Interviewer: How does a nanobody grip a small surface of strands and helices where greasy side chains sit among charged ones? The target is TFB5, a subunit of general transcription and DNA repair factor IIH, from Sordariomycetes.

Target sequence: MPRAIRGVLIECDPSIKSIIVNIDSKNHDYIIEDLDEERVVVKENMVALLKQKLEDRLKENLPPAQNQAPSEDEKDKNPTASQTQASPSPSP

Starting nanobody: QVQLQESGGGLVQPGGSLRLSCAASGDTFNLVEEGWYRQSPGKQRELVATIPLYGIIIHVYSVKGRFTISRENAKNAWYLQMNSLKPEDTGVYYCHAADRNHRESWGQGTQVTVSS

This is the structural model for those sequences.
């Protein structure tokens, strides 16, 4: 057990605070005191690791693109393709 | 490359105030964390306060309520307002920045001395 650990105060948006609490929930290695929804005191020696884990979590939540290929092609399911009608009606 | 230049250090009596400034120049678009560290004689450099990305502010607890870090994005500058200074705050204060490529930049250091 540590003898005395300096704390640092983190002030942040509540969504970021929730991520910090989630990171800490596994082993309770980071937080000394949870003050309110925007402030938390963490162990000074854990700040560098906490910042790294926060960055990793935030990268996970930032998709590089939301544009995906359209729906799956299921060639096995529909051998009776609908007619290949070519509708040449352009619309403005 | 980023160059950091500190100002605002000096000698002050206990209970007094100082405001440190850091100005960044060069390729500052890539900076993602700005802050202040200090080094007392015979000790390792320690965090005082930092603003990483994501709207977070981090202070060492011993300066809670006394020091305030702020950033002025338009000027690529950040500041440390130090109030209620104590002799144990004496040391060399360094501004610090990190970029997207995890490169760190440090200022040359400015002396803060709190003594009667």
């Amino acid at each position: 057990m540590p003898r005395a650990i300096r704390g640092v105060l983190i002030e942040c948006d509540p969504s970021i605070k929730s991520i910090i609490v989630n990171i800490d929930s596994k082993n309770h290695d980071y937080i000394i005191e949870d003050l309110d929804e925007e402030r938390v005191v963490v162990k000074e020696n854990m700040v560098a690791l906490l910042k790294q884990k926060l960055e990793d979590r935030l990268k996970e939540n930032l998709p590089p693109a939301q544009n995906q290929a359209p729906s799956e092609d299921e060639k096995d399911k529909n051998p009776t393709a609908s007619q290949t009608q070519a509708s040449p009606s352009p619309s403005p | 490359q980023v160059q950091l230049q500190e100002s605002g250090g000096g000698l002050v009596q206990p209970g007094g105030s100082l405001r440190l400034s850091c100005a960044a120049s060069g390729d500052t678009f890539n900076l993602v964390e700005e802050g202040w560290y200090r080094q007392s004689p015979g000790k390792q450099r320690e965090l005082v306060a930092t603003i990483p990305l994501y709207g977070i502010i981090i202070h060492v607890y011993s300066v809670k309520g006394r020091f305030t870090i702020s950033r002025e994005n338009a000027k690529n500058a950040w500041y440390l307002q130090m109030n209620s200074l104590k002799p144990e705050d004496t040391g060399v204060y360094y501004c610090h920045a990190a970029d997207r490529n995890h490169r760190e930049s440090w200022g040359q250091g400015t002396q803060v001395t709190v003594s009667s």

Designer: It has to cover nonpolar patches without stranding charges away from water. Every structure and binding effect here is a computed estimate that only experiments could confirm. Numbering is sequential along each chain, not by an antibody scheme.

Interviewer: What does Y54Q+I57T do in the binder's CDR2 loop?

Designer: The starting design has no reliable placement, so Tyr54 and Ile57 have no known partners. Predicted affinity is about the same. The candidate also fails to settle, and the start remains the current lead.

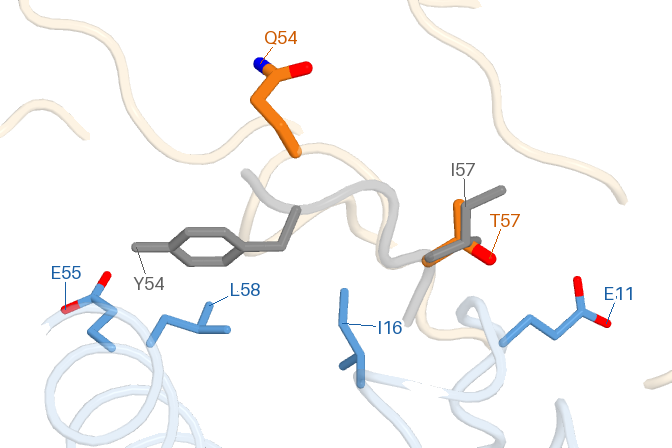
Y54Q+I57T near target Glu11, Ile16, Glu55 and Leu58, with old side chains gray, new ones orange and target residues blue. Throughout, dashed lines are the polar contacts of just the one model drawn; the text follows the consensus of the predictions, so the two can differ.

Interviewer: And P52L, in the same loop?

Designer: Pro52 likewise has no assignable contacts. Predicted affinity is far higher, and this becomes the current lead. Leu52 rests against the target's helical Lys51. Removing proline may also free the loop to fit the surface.

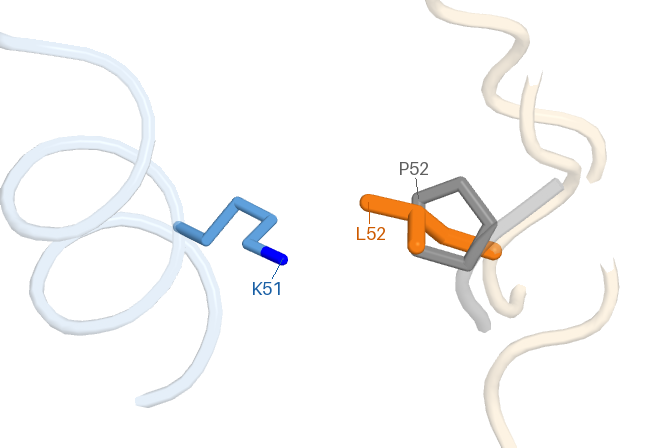
P52L beside target Lys51, with the old binder laid onto the new pose.

Interviewer: What about H59F?

Designer: His59, in CDR2, lies against the target's strand residue Leu9, and their backbones hydrogen-bond. The substitution is predicted to strengthen binding and is carried forward. In a shifted pose, Phe59 keeps both interactions and reaches target Glu11. A less polar side chain probably suits Leu9.

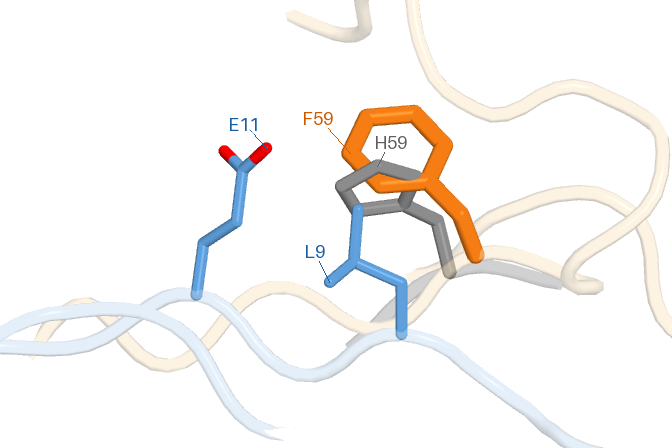
H59F with target Leu9 and Glu11.

Interviewer: Suppose that becomes leucine, F59L?

Designer: Phe59 touches target Leu9 and Glu11. The calculation has no real preference, so phenylalanine stays. Leu59 keeps the backbone bond and Leu9 packing but loses Glu11, suggesting that contact is dispensable.

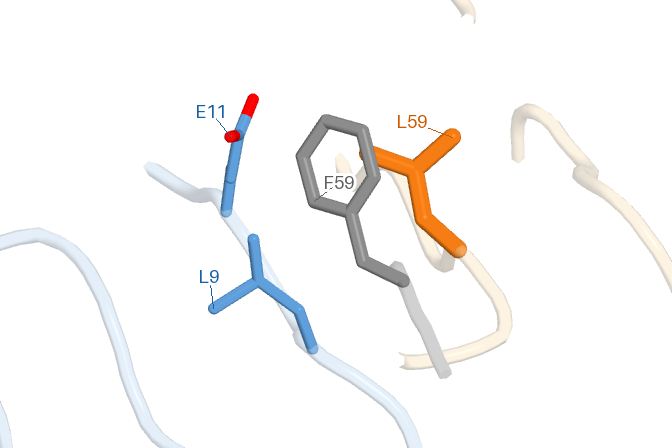
F59L with target Leu9 and Glu11.

Interviewer: How does Y54R+G55A fare?

Designer: Binder Tyr54 covers target Leu58 and Leu62, while Gly55 grazes Glu11 and Cys12. Predicted binding holds level, and neither is kept. Arg54 only brushes target Ala65, Asn67 and Gln68, and Ala55 also skims Ile16. Binder Leu53 picks up target Glu55 and Leu58, and Ile56 meets Cys12, perhaps compensating.

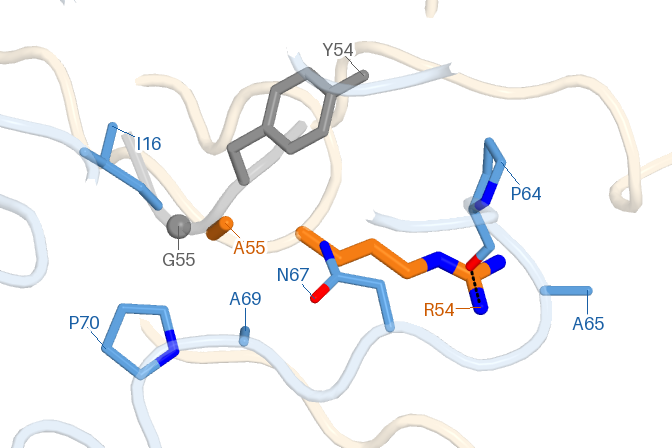
Y54R+G55A near target Ile16, Ala65 and Asn67, with the old binder laid onto the new pose.

Interviewer: What of R100S, in CDR3?

Designer: Arg100 has no lasting partner on the target. Predicted affinity is essentially unchanged, so arginine stays. Ser100 finds no partner either, although the pose moves and binder Ile56 meets target Cys12.

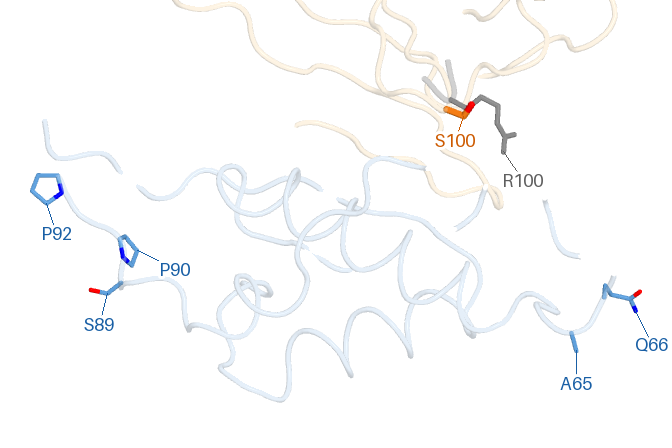
R100S with target Ala65, Gln66 and Ser89.

Interviewer: What happens with E33D+I58E?

Designer: Glu33, in CDR1, forms a salt bridge with target Lys51, and Ile58, in CDR2, sits against target Val8. The pair is predicted to weaken binding and is dropped. Yet Asp33 keeps the bridge, and Glu58 forms its own with Lys51 while touching Val8 and Ile10. Taking a carboxylate out of water beside those greasy residues may cost more than the bridge repays, though the shorter Asp33 could share the blame.

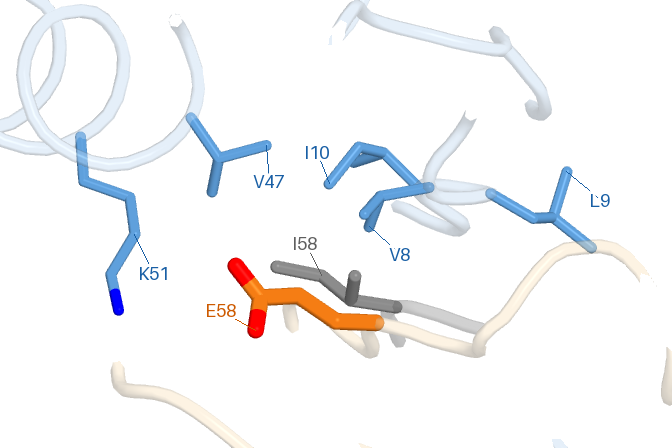
I58E with target Val8, Ile10 and Lys51.

Interviewer: And F59V+R100L?

Designer: Phe59 contacts target Leu9 and Glu11; Arg100 holds nothing steadily. The candidate ties in predicted affinity and is set aside. Val59 retains only the backbone bond, and Leu100 stays free. Binder Ile56 and Ile58 gain target Cys12 and Lys51 respectively, possibly offsetting the lost packing.

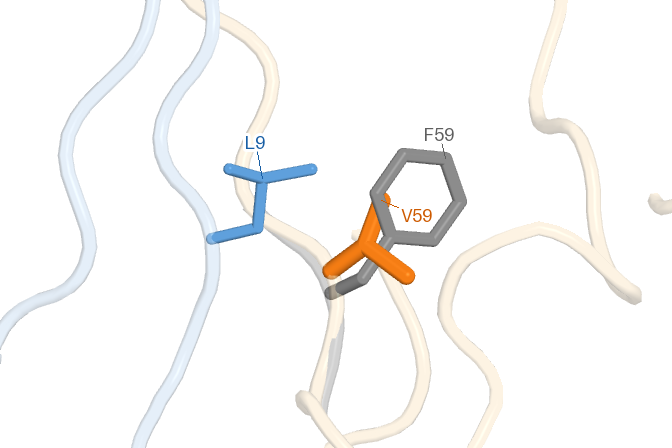
F59V beside target Leu9, with the old binder laid onto the new pose.

Interviewer: What does F29W+D99N bring?

Designer: Neither Phe29 in CDR1 nor Asp99 in CDR3 regularly touches the target. The pair is neutral in the calculation, and the current lead stands. Trp29 just grazes target Glu74 and Asn99 engages nothing, so both seem peripheral.

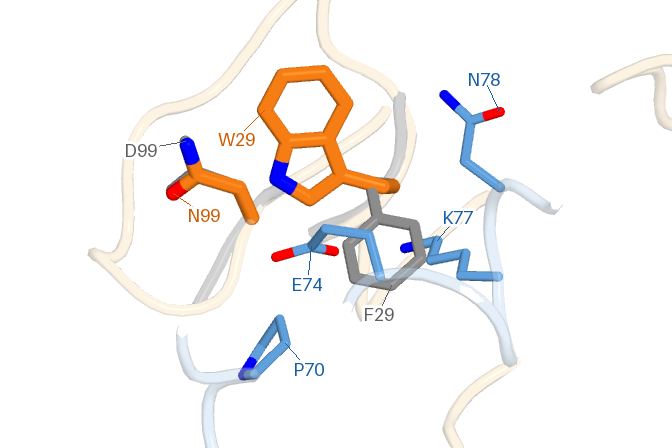
F29W+D99N with target Pro70, Glu74 and Lys77, the old binder laid onto the new pose.

Interviewer: Back in CDR2, what about L53M?

Designer: Leu53 has no stable target contact. Predicted affinity hardly moves, and leucine stays. Met53 finds no partner, and a salt bridge between binder Glu46 and target Arg6 disappears at no evident cost.

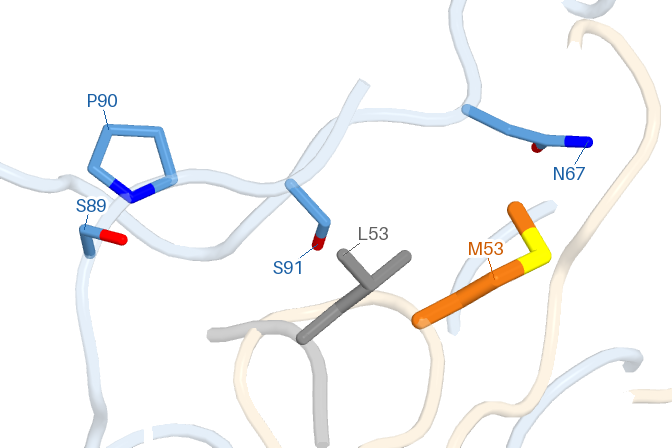
L53M with target Asn67, Ser89 and Pro90.

Interviewer: And its neighbor, with L52V?

Designer: Leu52 leans on target Lys51. Predicted binding is comparable, so leucine is retained. Val52 hardly reaches the lysine, which suggests the earlier gain owed more to losing proline than to that packing.

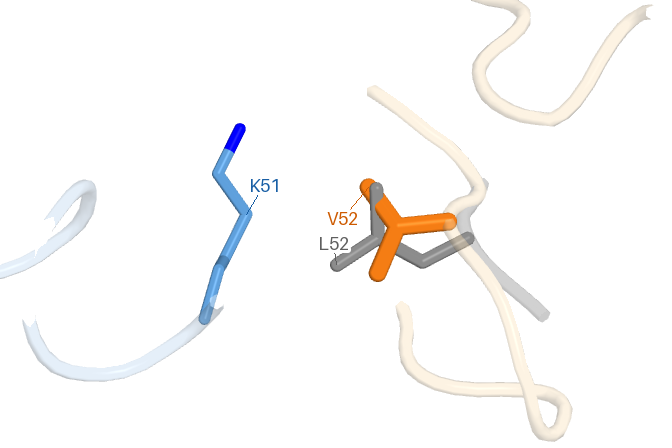
L52V beside target Lys51.

Interviewer: How about G55S+H102N?

Designer: Gly55 skims target Glu11 and Cys12, while His102, in CDR3, has no steady partner. This candidate is disfavored by the calculation and discarded. Ser55 adds a faint touch on target Ile16, and Asn102 stays unengaged. Binder Leu53 and Ile56 gain target Glu55 and Cys12, but Tyr54 comes off target Leu58. Uncovering that leucine may hurt, though neither substitution can be singled out.

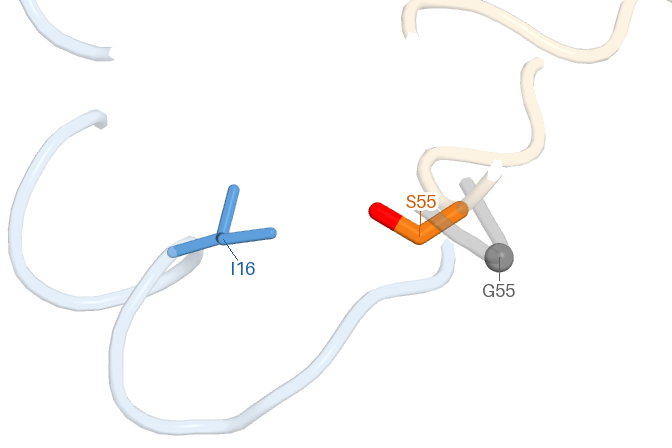
G55S beside target Ile16.

Interviewer: What does F59I do?

Designer: Phe59 spans target Leu9 and Glu11. Predicted affinity is similar, and phenylalanine remains. Like valine, Ile59 keeps only the backbone bond, while binder Ile56 and Ile58 gain target Cys12 and Lys51. The position appears to accept several nonpolar shapes.

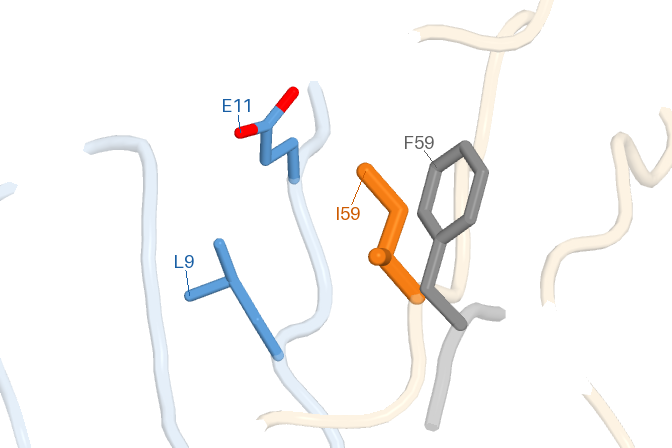
F59I with target Leu9 and Glu11.

Interviewer: And L53S?

Designer: Leu53 still has no regular partner. The calculation sees little difference, so the current lead holds. Ser53 makes no steady contact either, so size and polarity seem to matter little here.

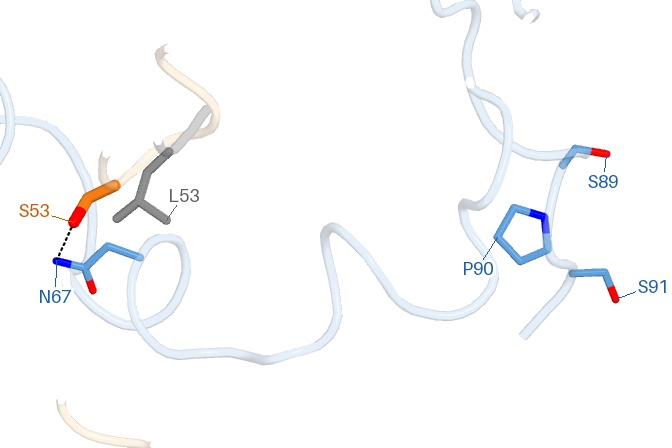
L53S with target Asn67, Ser89 and Pro90.

Interviewer: What comes of V32T+I58L?

Designer: Val32, in CDR1, makes no lasting contact, and Ile58 touches target Val8. Together they are predicted to boost binding, giving a new current lead. Leu58 contacts both Val8 and Ile10, and the shifted pose brings binder framework Leu47 onto Val8. Fuller nonpolar cover of that strand is a plausible reason. Thr32 has no steady partner, but an indirect contribution cannot be excluded.

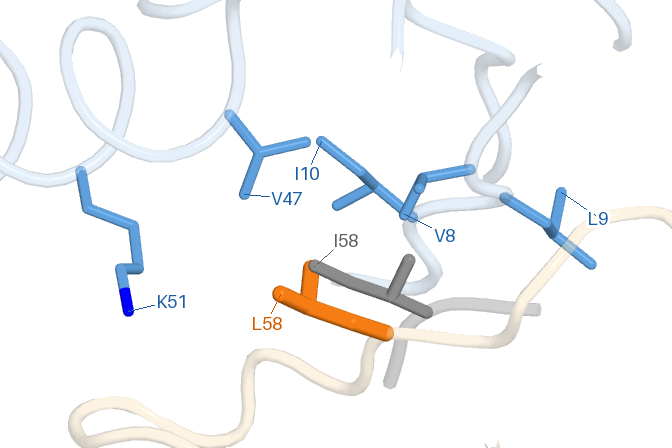
I58L with target Val8, Ile10 and Lys51.

Interviewer: On that background, what about L53Q?

Designer: Leu53 remains without a firm contact. Predicted affinity stays level, and glutamine is not adopted. Gln53 is equally unattached, and a new contact between binder Tyr54 and target Ala65 brings no apparent benefit.

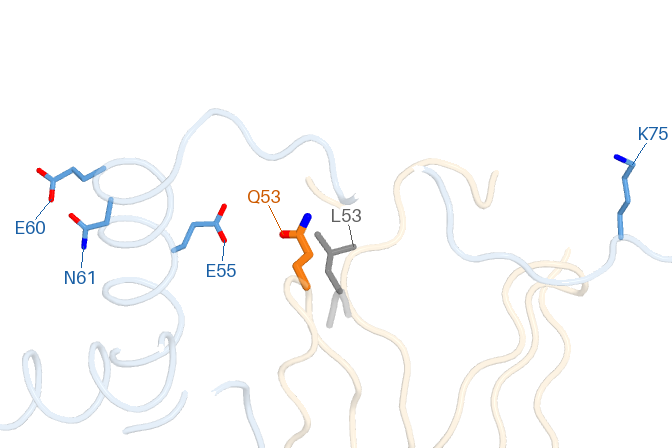
L53Q with target Glu55, Glu60 and Asn61.

Interviewer: And Y54G+I56M?

Designer: Binder Tyr54 rests on target Leu58, and Ile56 on target Ile16. Predicted affinity is lower, so the pair is rejected. Gly54 merely brushes target Asp13, while Met56 trades Ile16 for Ile10, Cys12 and Leu54. Losing cover on the helices, or loosening the loop with glycine, may be responsible; the two substitutions are not separated.

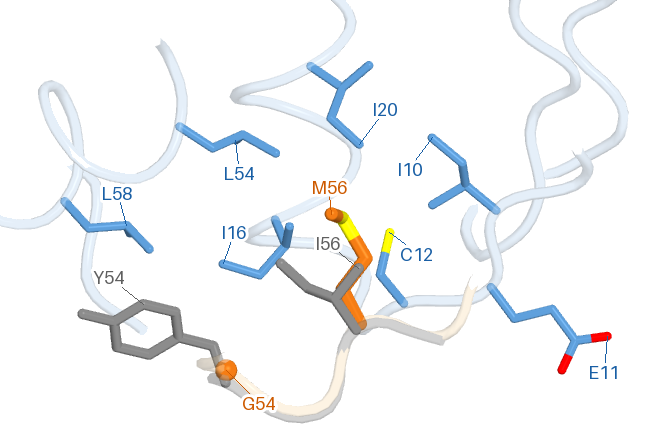
Y54G+I56M with target Ile10, Cys12, Ile16, Leu54 and Leu58.

Interviewer: Which design comes out best overall?

Designer: The one carrying V32T+P52L+I58L+H59F. Its predicted affinity is far higher than the start's, and its interface is modelled with confidence.

Final sequence: QVQLQESGGGLVQPGGSLRLSCAASGDTFNLTEEGWYRQSPGKQRELVATILLYGIILFVYSVKGRFTISRENAKNAWYLQMNSLKPEDTGVYYCHAADRNHRESWGQGTQVTVSS

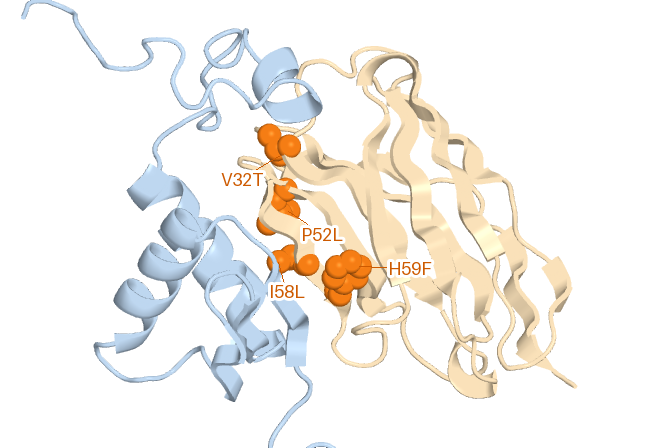
The final complex, target pale blue and binder pale orange, with side chains that differ from the start as orange spheres.

Interviewer: So what does this target want from a binder?

Designer: The predictions favor CDR2 and the adjoining framework lying along the target's strand, with backbone hydrogen bonds from binder Ile57, Phe59 and Tyr61 to target Glu11, Leu9 and Gly7. Around these they favor nonpolar side chains: binder Leu58 and Leu47 over target Val8, and phenylalanine or an aliphatic residue at 59. Binder Tyr61 also contacts target Val41, and Lys64 lies on Leu9, though close to the like charge of target Arg39.

On the helices, the best design places binder Ile56 on target Ile16 and Tyr54 on target Leu58. Binder Glu33 pairs with target Lys51, and position 52 does well with leucine or valine. Position 53 is tolerant, and the CDR3 positions tried make no steady contact. The predictions argue against proline at 52 and, less firmly because these came in pairs, against an acid at 58, serine at 55, or glycine at 54 with methionine at 56.